# Designing a minibinder against a Streptomycetaceae protein

The target was a putative restriction endonuclease domain-containing protein from Streptomycetaceae.

Target sequence: MLSGALQETAPMNPEHFALLDEARRSLPDGFKVEISGDTIVMMVSPSGIHQRNLLLVRRQFDRYAPADLLPSENTDLVSPNVGKSRNPDLTYLPSEALETSANQVPSELAAVAVELVSPSNPENDWVGKVRDYPLMGIPLYLLVDARQKTVTLFSRPDGTRYHRREDVEFGETLRVPEPFDFDLVTSDLLPY

Starting binder: MSFEEFFEENSEFFREAFEAFEKLYDILSRKFGEELEQEVLGDEDEVTFRIRFSEEFMEKLRE

The predicted pose of the binder on its target:
Amino acid sequence: MLSGALQETAPMNPEHFALLDEARRSLPDGFKVEISGDTIVMMVSPSGIHQRNLLLVRRQFDRYAPADLLPSENTDLVSPNVGKSRNPDLTYLPSEALETSANQVPSELAAVAVELVSPSNPENDWVGKVRDYPLMGIPLYLLVDARQKTVTLFSRPDGTRYHRREDVEFGETLRVPEPFDFDLVTSDLLPY
Amino acid sequence: MSFEEFFEENSEFFREAFEAFEKLYDILSRKFGEELEQEVLGDEDEVTFRIRFSEEFMEKLRE
């Protein structure tokens, strides 16, 4: 029963991951490129809708985040052992992880990954990242879907998958656990 | 606004993104050649560029 899910996430050859990572770094700044096994994804949007929802979520997290966790909206969270590199819309990292000139941080240092669902590739957020983030050691995954008007929190990972999922509709509140420990308000989020 | 209208109104931005994606694909294709598949997907206010190794190639790597 384990084989199906684990086979879909099997590590890439380290030399191939390194080549993909090198190719990604040759691109101009401002383009986020993610790697998951056999797939490389670059998503781009010039619109402000994404940015506004991100701001509304970040303001709340900032009020309750412990002093030693700082937000980042552009950090590559890397897990070479499983062949994955993701750049969530928002994450919180120990302050010392952001005291480097490098834009790559070991993924297990992230306290949360927050994603706004990509309308052009929603399975990347709803399937790929739900699979990838627990493998990458990320304890909380918050997913905002402005098309479906839902906010979902995945939590309690065991290194292979999240064991807890909570869903709310826009207008309801969602409890975000430690280390943030607050009720996330969703009433001001903008739908598509 | 439809995606087509949004894309047209932001065409310079998307052209720059397409050029960056082509550069990425060119770098990878030198090593992997015909084993790569590419897609460009658009919806609402976003475009996704995607490169995948073929299923056949991935099966060979697992052996």

All structures and binding outcomes below were predicted by computation, and none was measured.

## Helix 1 and the interface loop

The first variant combined I27W, F32H and E46T, and was predicted to bind less well than the starting template. It had no reliable pose, leaving the cause uncertain. In the template, binder Ile27 and Phe32 had rested on a target helix, while binder Glu46 had hydrogen-bonded to target Ser118 and Ser120.

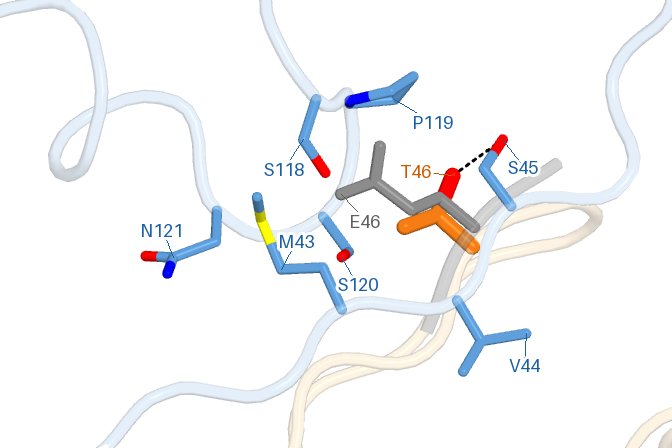
E46T near target Ser118 and Ser120, with the old side chain gray, the new one orange and target residues blue. The close-ups each come from a single predicted structure, whose polar contacts are dashed; the discussion ignores those that don't recur across predictions.

With L24M, V47N and M58F, predicted recognition deteriorated sharply. Again the complex could not be modelled with confidence. Binder Leu24 had packed against target Ala23, Leu27 and Val33, and binder Met58 against target Asp38. Binder Val47 had paired backbones with target Val44, an arrangement that asparagine, a poor strand former, might weaken.

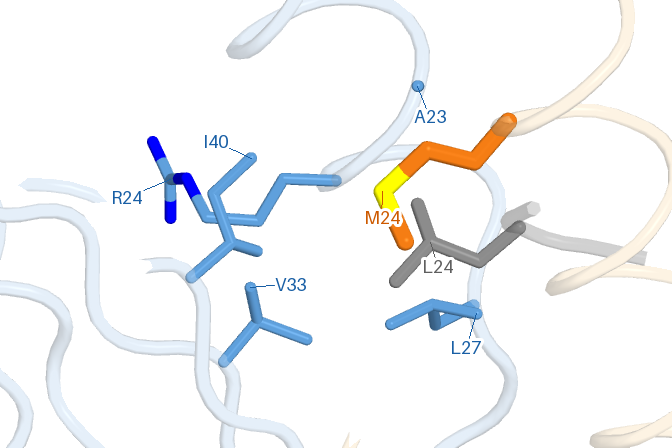
L24M beside target Ala23, Leu27 and Val33.

Carrying K23R, the modelled complex appeared as stable as the template. Binder Lys23 had hydrogen-bonded to the backbone of target Ser26, which arginine only grazed, so that bond probably contributed little. The starting design remained the template.

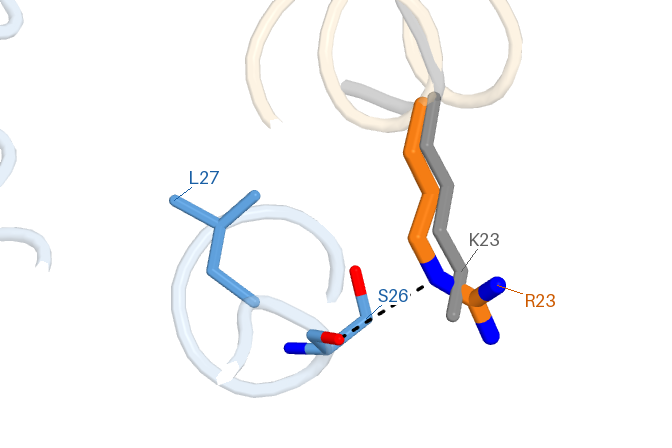
K23R beside target Ser26 and Leu27.

## The loop and strand 2

For D45Y, R50I and R52Y together, predicted binding improved, and this variant became the template. In the binder's loop, Tyr45 gave up aspartate's hydrogen bonds but still packed on target Ser47 and Tyr192, and added Pro119, a good partner for an aromatic ring. On strand 2, binder Ile50 lost arginine's links to target Val41, Asn121 and Glu123 but, like binder Tyr52, lay against target Thr39. Packing may have outweighed the lost polar bonds, although no swap was tested alone.

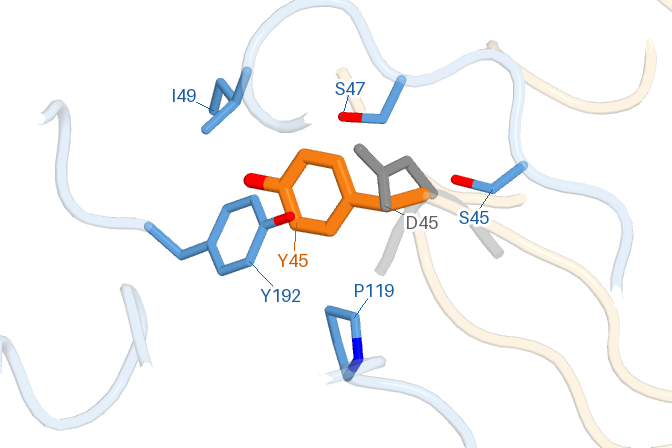
D45Y among target Ser47, Pro119 and Tyr192.

What F13L and E46D did to predicted binding was improve it further, and both were kept. Binder Phe13 had touched only target Val44 in the template, whereas leucine also reached Phe31 and Pro46, suggesting a better fit to this nonpolar patch. Binder Asp46 preserved glutamate's hydrogen bonds to target Ser118 and Ser120 with a shorter, less flexible side chain. Either swap could have been responsible.

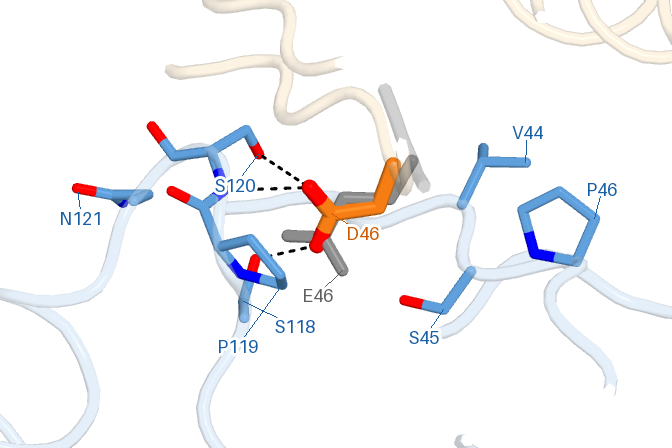
E46D beside target Ser118, Pro119 and Ser120.

When E16D, L24A and I51V were made, expected recognition fell steeply. All three shortened side chains, and the pose shifted. Binder Ala24 met target Phe31 and Met42 instead of Ala23 and Leu27, while binder Asp16 lost glutamate's faint touch on target Phe31. Binder Val51 still paired with target Ile40, but binder Leu13 left target Val44 and Pro46. Reduced bulk may have unseated helix 1.

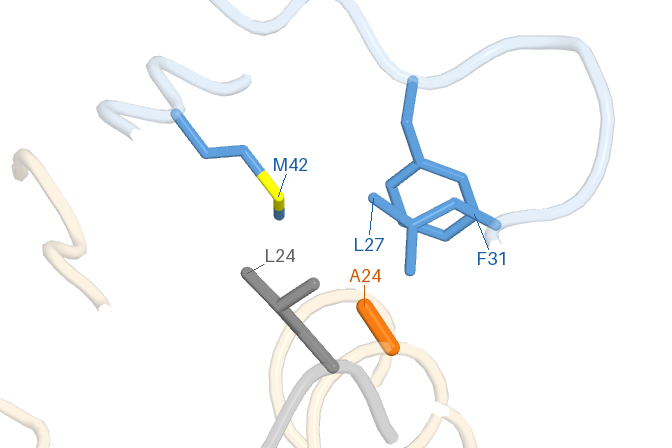
L24A near target Leu27, Phe31 and Met42, with the old binder laid onto the new pose.

Carrying E44F, the predicted complex appeared far less stable than the template, and no dependable pose emerged. Binder Glu44 had only brushed target Arg147 in this template, so lost contact hardly explained the result. A large nonpolar ring may have disturbed the loop or fitted poorly against its polar surroundings.

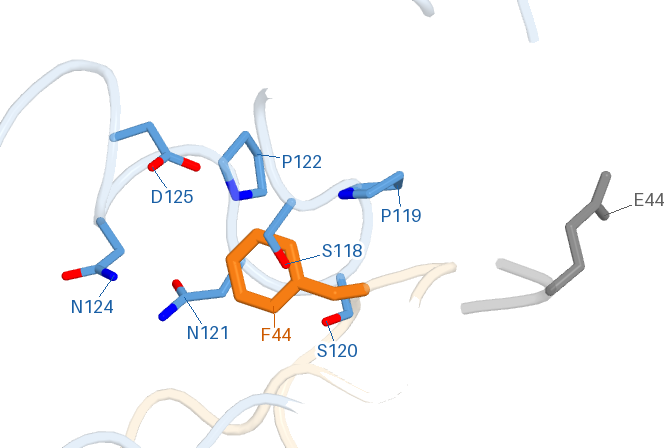
E44F near target Ser118 to Asn124, with the variant laid onto the earlier design's pose.

## The helices and their neighbors

With L24W, computed binding deteriorated against the template. Binder Leu24 had packed on target Ala23 and Leu27; tryptophan kept Ala23 and exchanged Leu27 for Val33 and Ile40. Meanwhile, binder Leu13, Ala20 and Ile27 each lost target packing. The large ring probably fitted at the expense of its neighbors along helix 1.

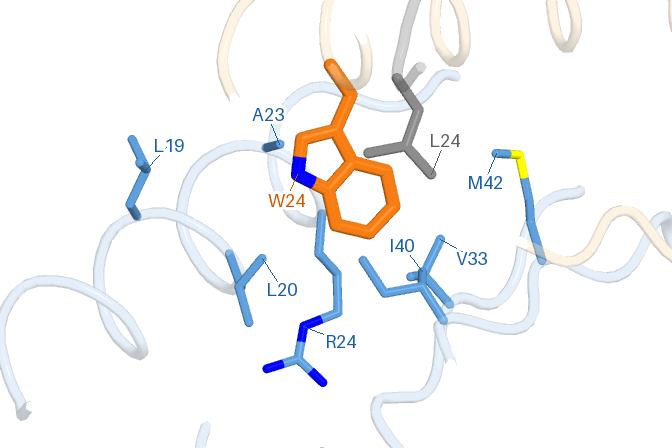
L24W among target Ala23, Val33 and Ile40.

What N10T, T48N and R62E did to predicted binding was reduce it. Binder Thr10 lacked asparagine's contact with target Pro46, and binder Glu62 lost arginine's hold on target Thr9 and Ala10. Binder Asn48 added a hydrogen bond to target Ser118 but no longer packed on Met43. The new bond apparently could not offset the combined losses.

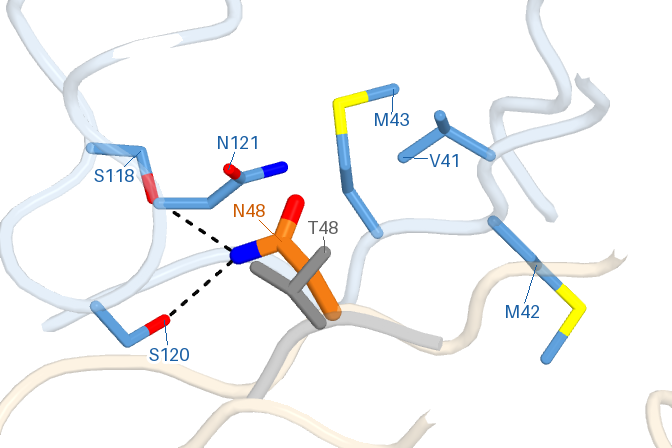
T48N near target Met43, Ser118, Ser120 and Asn121.

Once R30E was made, predicted recognition improved, and the swap joined the template. Neither arginine nor glutamate at this helix 1 position contacted the target steadily. Elsewhere, binder Leu28 gained packing on target Ile40 and binder Thr48 a hydrogen bond to target Ser118, while binder Asp46 lost some packing. The effect was presumably indirect, and the contacts did not clearly explain it.

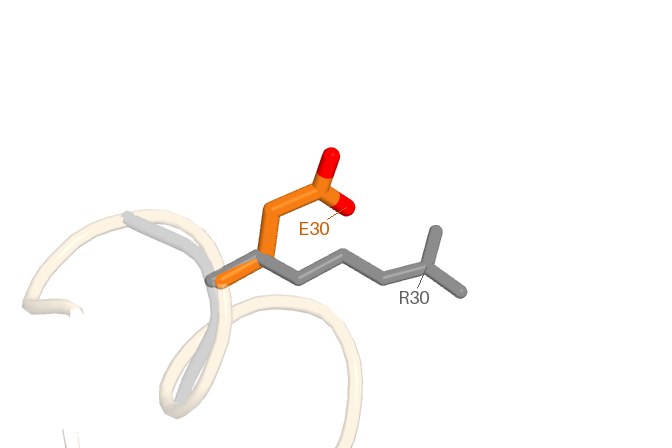
R30E, with no target residue close enough to be drawn.

Carrying A20E, D43S and Y52H, the modelled complex appeared about as stable as the template, which was retained. Binder Glu20 added target Pro28 to alanine's contacts with Leu27 and Phe31. Binder Ser43 stayed on target Pro119 and Ser120 but lost aspartate's salt bridge to Arg147, and binder His52 replaced tyrosine against target Thr39. Gains and losses may have cancelled.

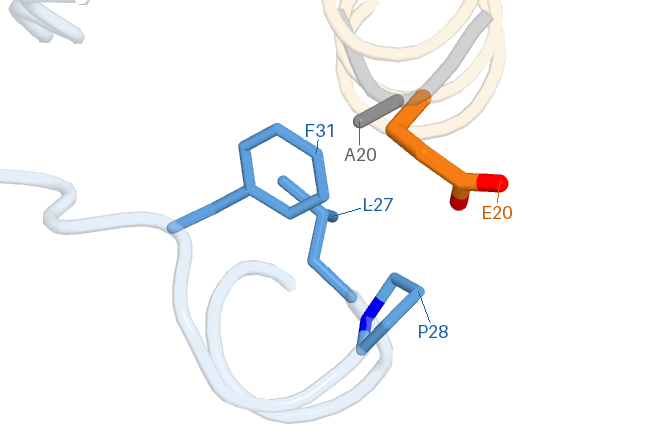
A20E beside target Leu27, Pro28 and Phe31.

For L28F, predicted binding declined. Binder Phe28 kept leucine's contacts with target Ala23 and Ile40 and added Leu20. However, binder Ala20 lost target Leu27, and binder Lys23 lost target Ser26. As at position 24, extra bulk seemed to disturb packing elsewhere along the helix.

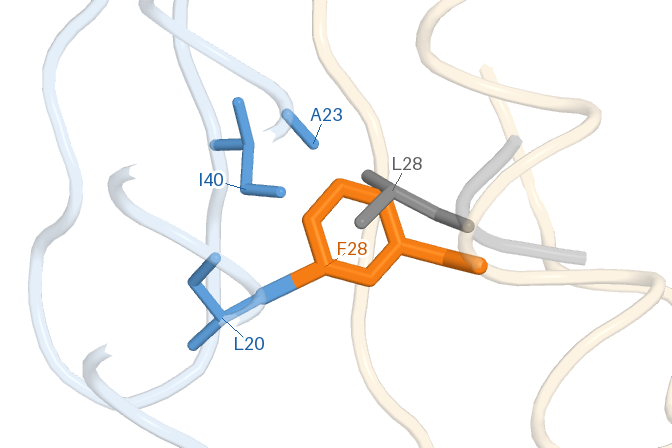
L28F among target Leu20, Ala23 and Ile40.

What F14I, A20Q and D43S did to expected binding was improve it, giving a new template. Binder Ile14 gave up phenylalanine's contact with target Val44, and binder Ser43 again lacked the salt bridge. Binder Gln20 lay on target Pro28 and Phe31, where alanine had touched Leu27 and Phe31. Binder Leu13 and Glu16 also gained target Phe31, and binder Phe21 reached target Met42. Helix 1 may have settled more snugly, though no single swap could be credited.

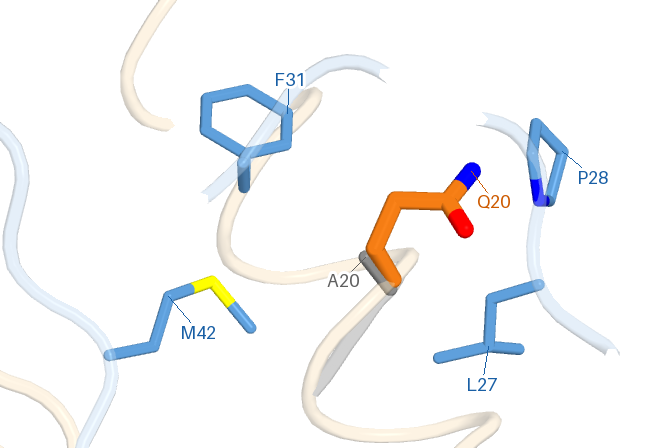
A20Q near target Pro28, Phe31 and Met42.

## The strands and the C terminus

When E44G and I50K were made, predicted recognition deteriorated. Binder Glu44 had formed a salt bridge with target Arg147 in this template; glycine removed it and probably loosened the loop. Binder Lys50 touched target Val41 instead of isoleucine's partner Thr39, and binder Phe53 lost target Gly37 and Ile40.

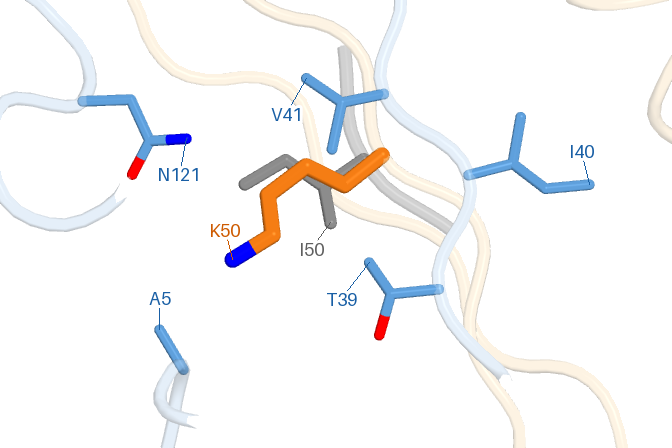
I50K near target Thr39 and Val41.

Carrying L41S, F49V and I51F, the computed complex appeared much less stable than the template. Binder Ser41 gained a hydrogen bond to the backbone of target Ser120 but lost leucine's packing on Asn121. Binder Val49 no longer packed on target Met42, which binder Phe51 now touched along with Ile40. Backbone pairing survived, but helix 1 lost contacts with target Pro46 and Phe31, suggesting that the redistributed bulk had displaced it.

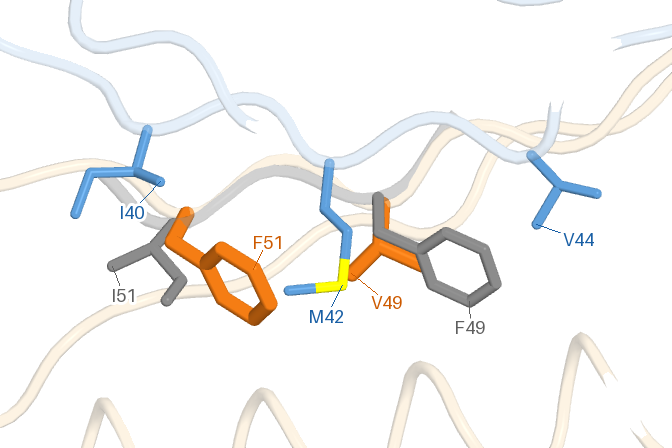
F49V and I51F beside target Ile40, Met42 and Val44.

For Q20A with I50R, two returns to starting residues, predicted binding weakened. Binder Ala20 traded target Pro28 for Leu27, and binder Leu13 and Glu16 lost target Phe31. Binder Arg50 added target Val41 to Thr39 without recovering its original polar bonds. The result was consistent with a preference for glutamine at 20, isoleucine at 50, or both.

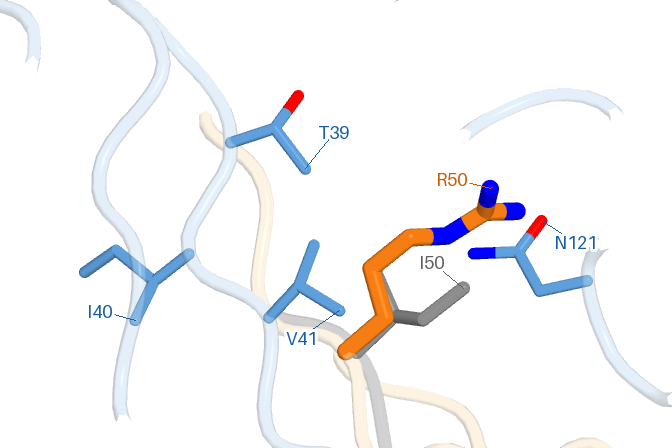
I50R near target Thr39, Val41 and Asn121.

What E63Q did to predicted binding was essentially nothing, and it was not kept. The binder's last residue hydrogen-bonded to target Asn13 through its backbone in either form, so its side-chain charge probably mattered little.

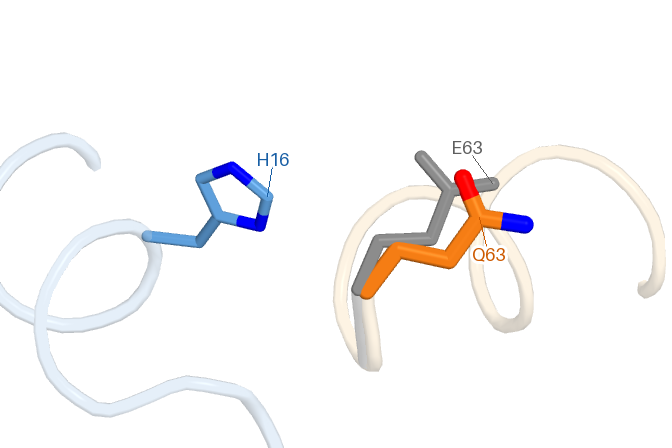
E63Q beside target His16.

## The interface as a whole

The best design carried F13L, F14I, A20Q, R30E, D43S, D45Y, E46D, R50I and R52Y. It was predicted to bind far better than the start, with a confidently modelled interface.

Final binder: MSFEEFFEENSELIREAFEQFEKLYDILSEKFGEELEQEVLGSEYDVTFIIYFSEEFMEKLRE

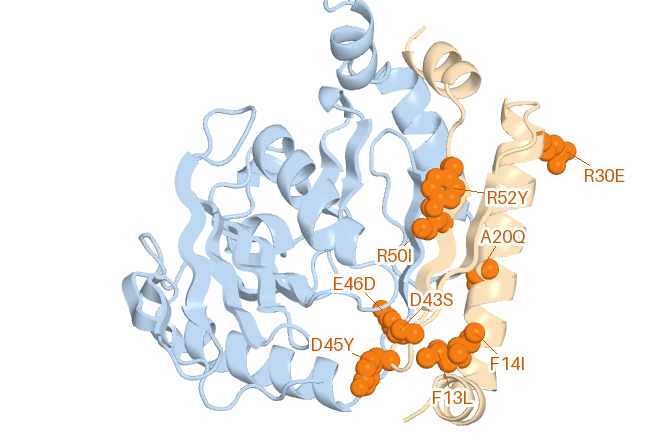
The final complex, with the target pale blue, the binder pale orange and side chains differing from the start as orange spheres.

The predictions favored a binder whose Val47, Phe49, Ile51 and Phe53 paired backbones with target Val44, Met42, Ile40 and Asp38. Pairing alone was insufficient: the better designs also kept an aromatic ring at 49 against target Met42, and had uncharged Ile50 and Tyr52 over target Thr39.

Along helix 1, they favored moderate bulk, with leucines at 24 and 28 against the target helix around Ala23, and Leu13 and Gln20 around target Phe31. Glutamate was preferred to arginine at 30, away from the target. In the loop, the favored set was Glu44 near target Arg147, Tyr45 against target Pro119 and Tyr192, and Asp46 bonding to target Ser118 and Ser120.

The clearest changes to avoid, each tested alone, were tryptophan at binder position 24 and phenylalanine at 28 or 44. Combined swaps also argued, less directly, against shrinking the side chains at 24, 41 or 49 and against a positive charge at 50.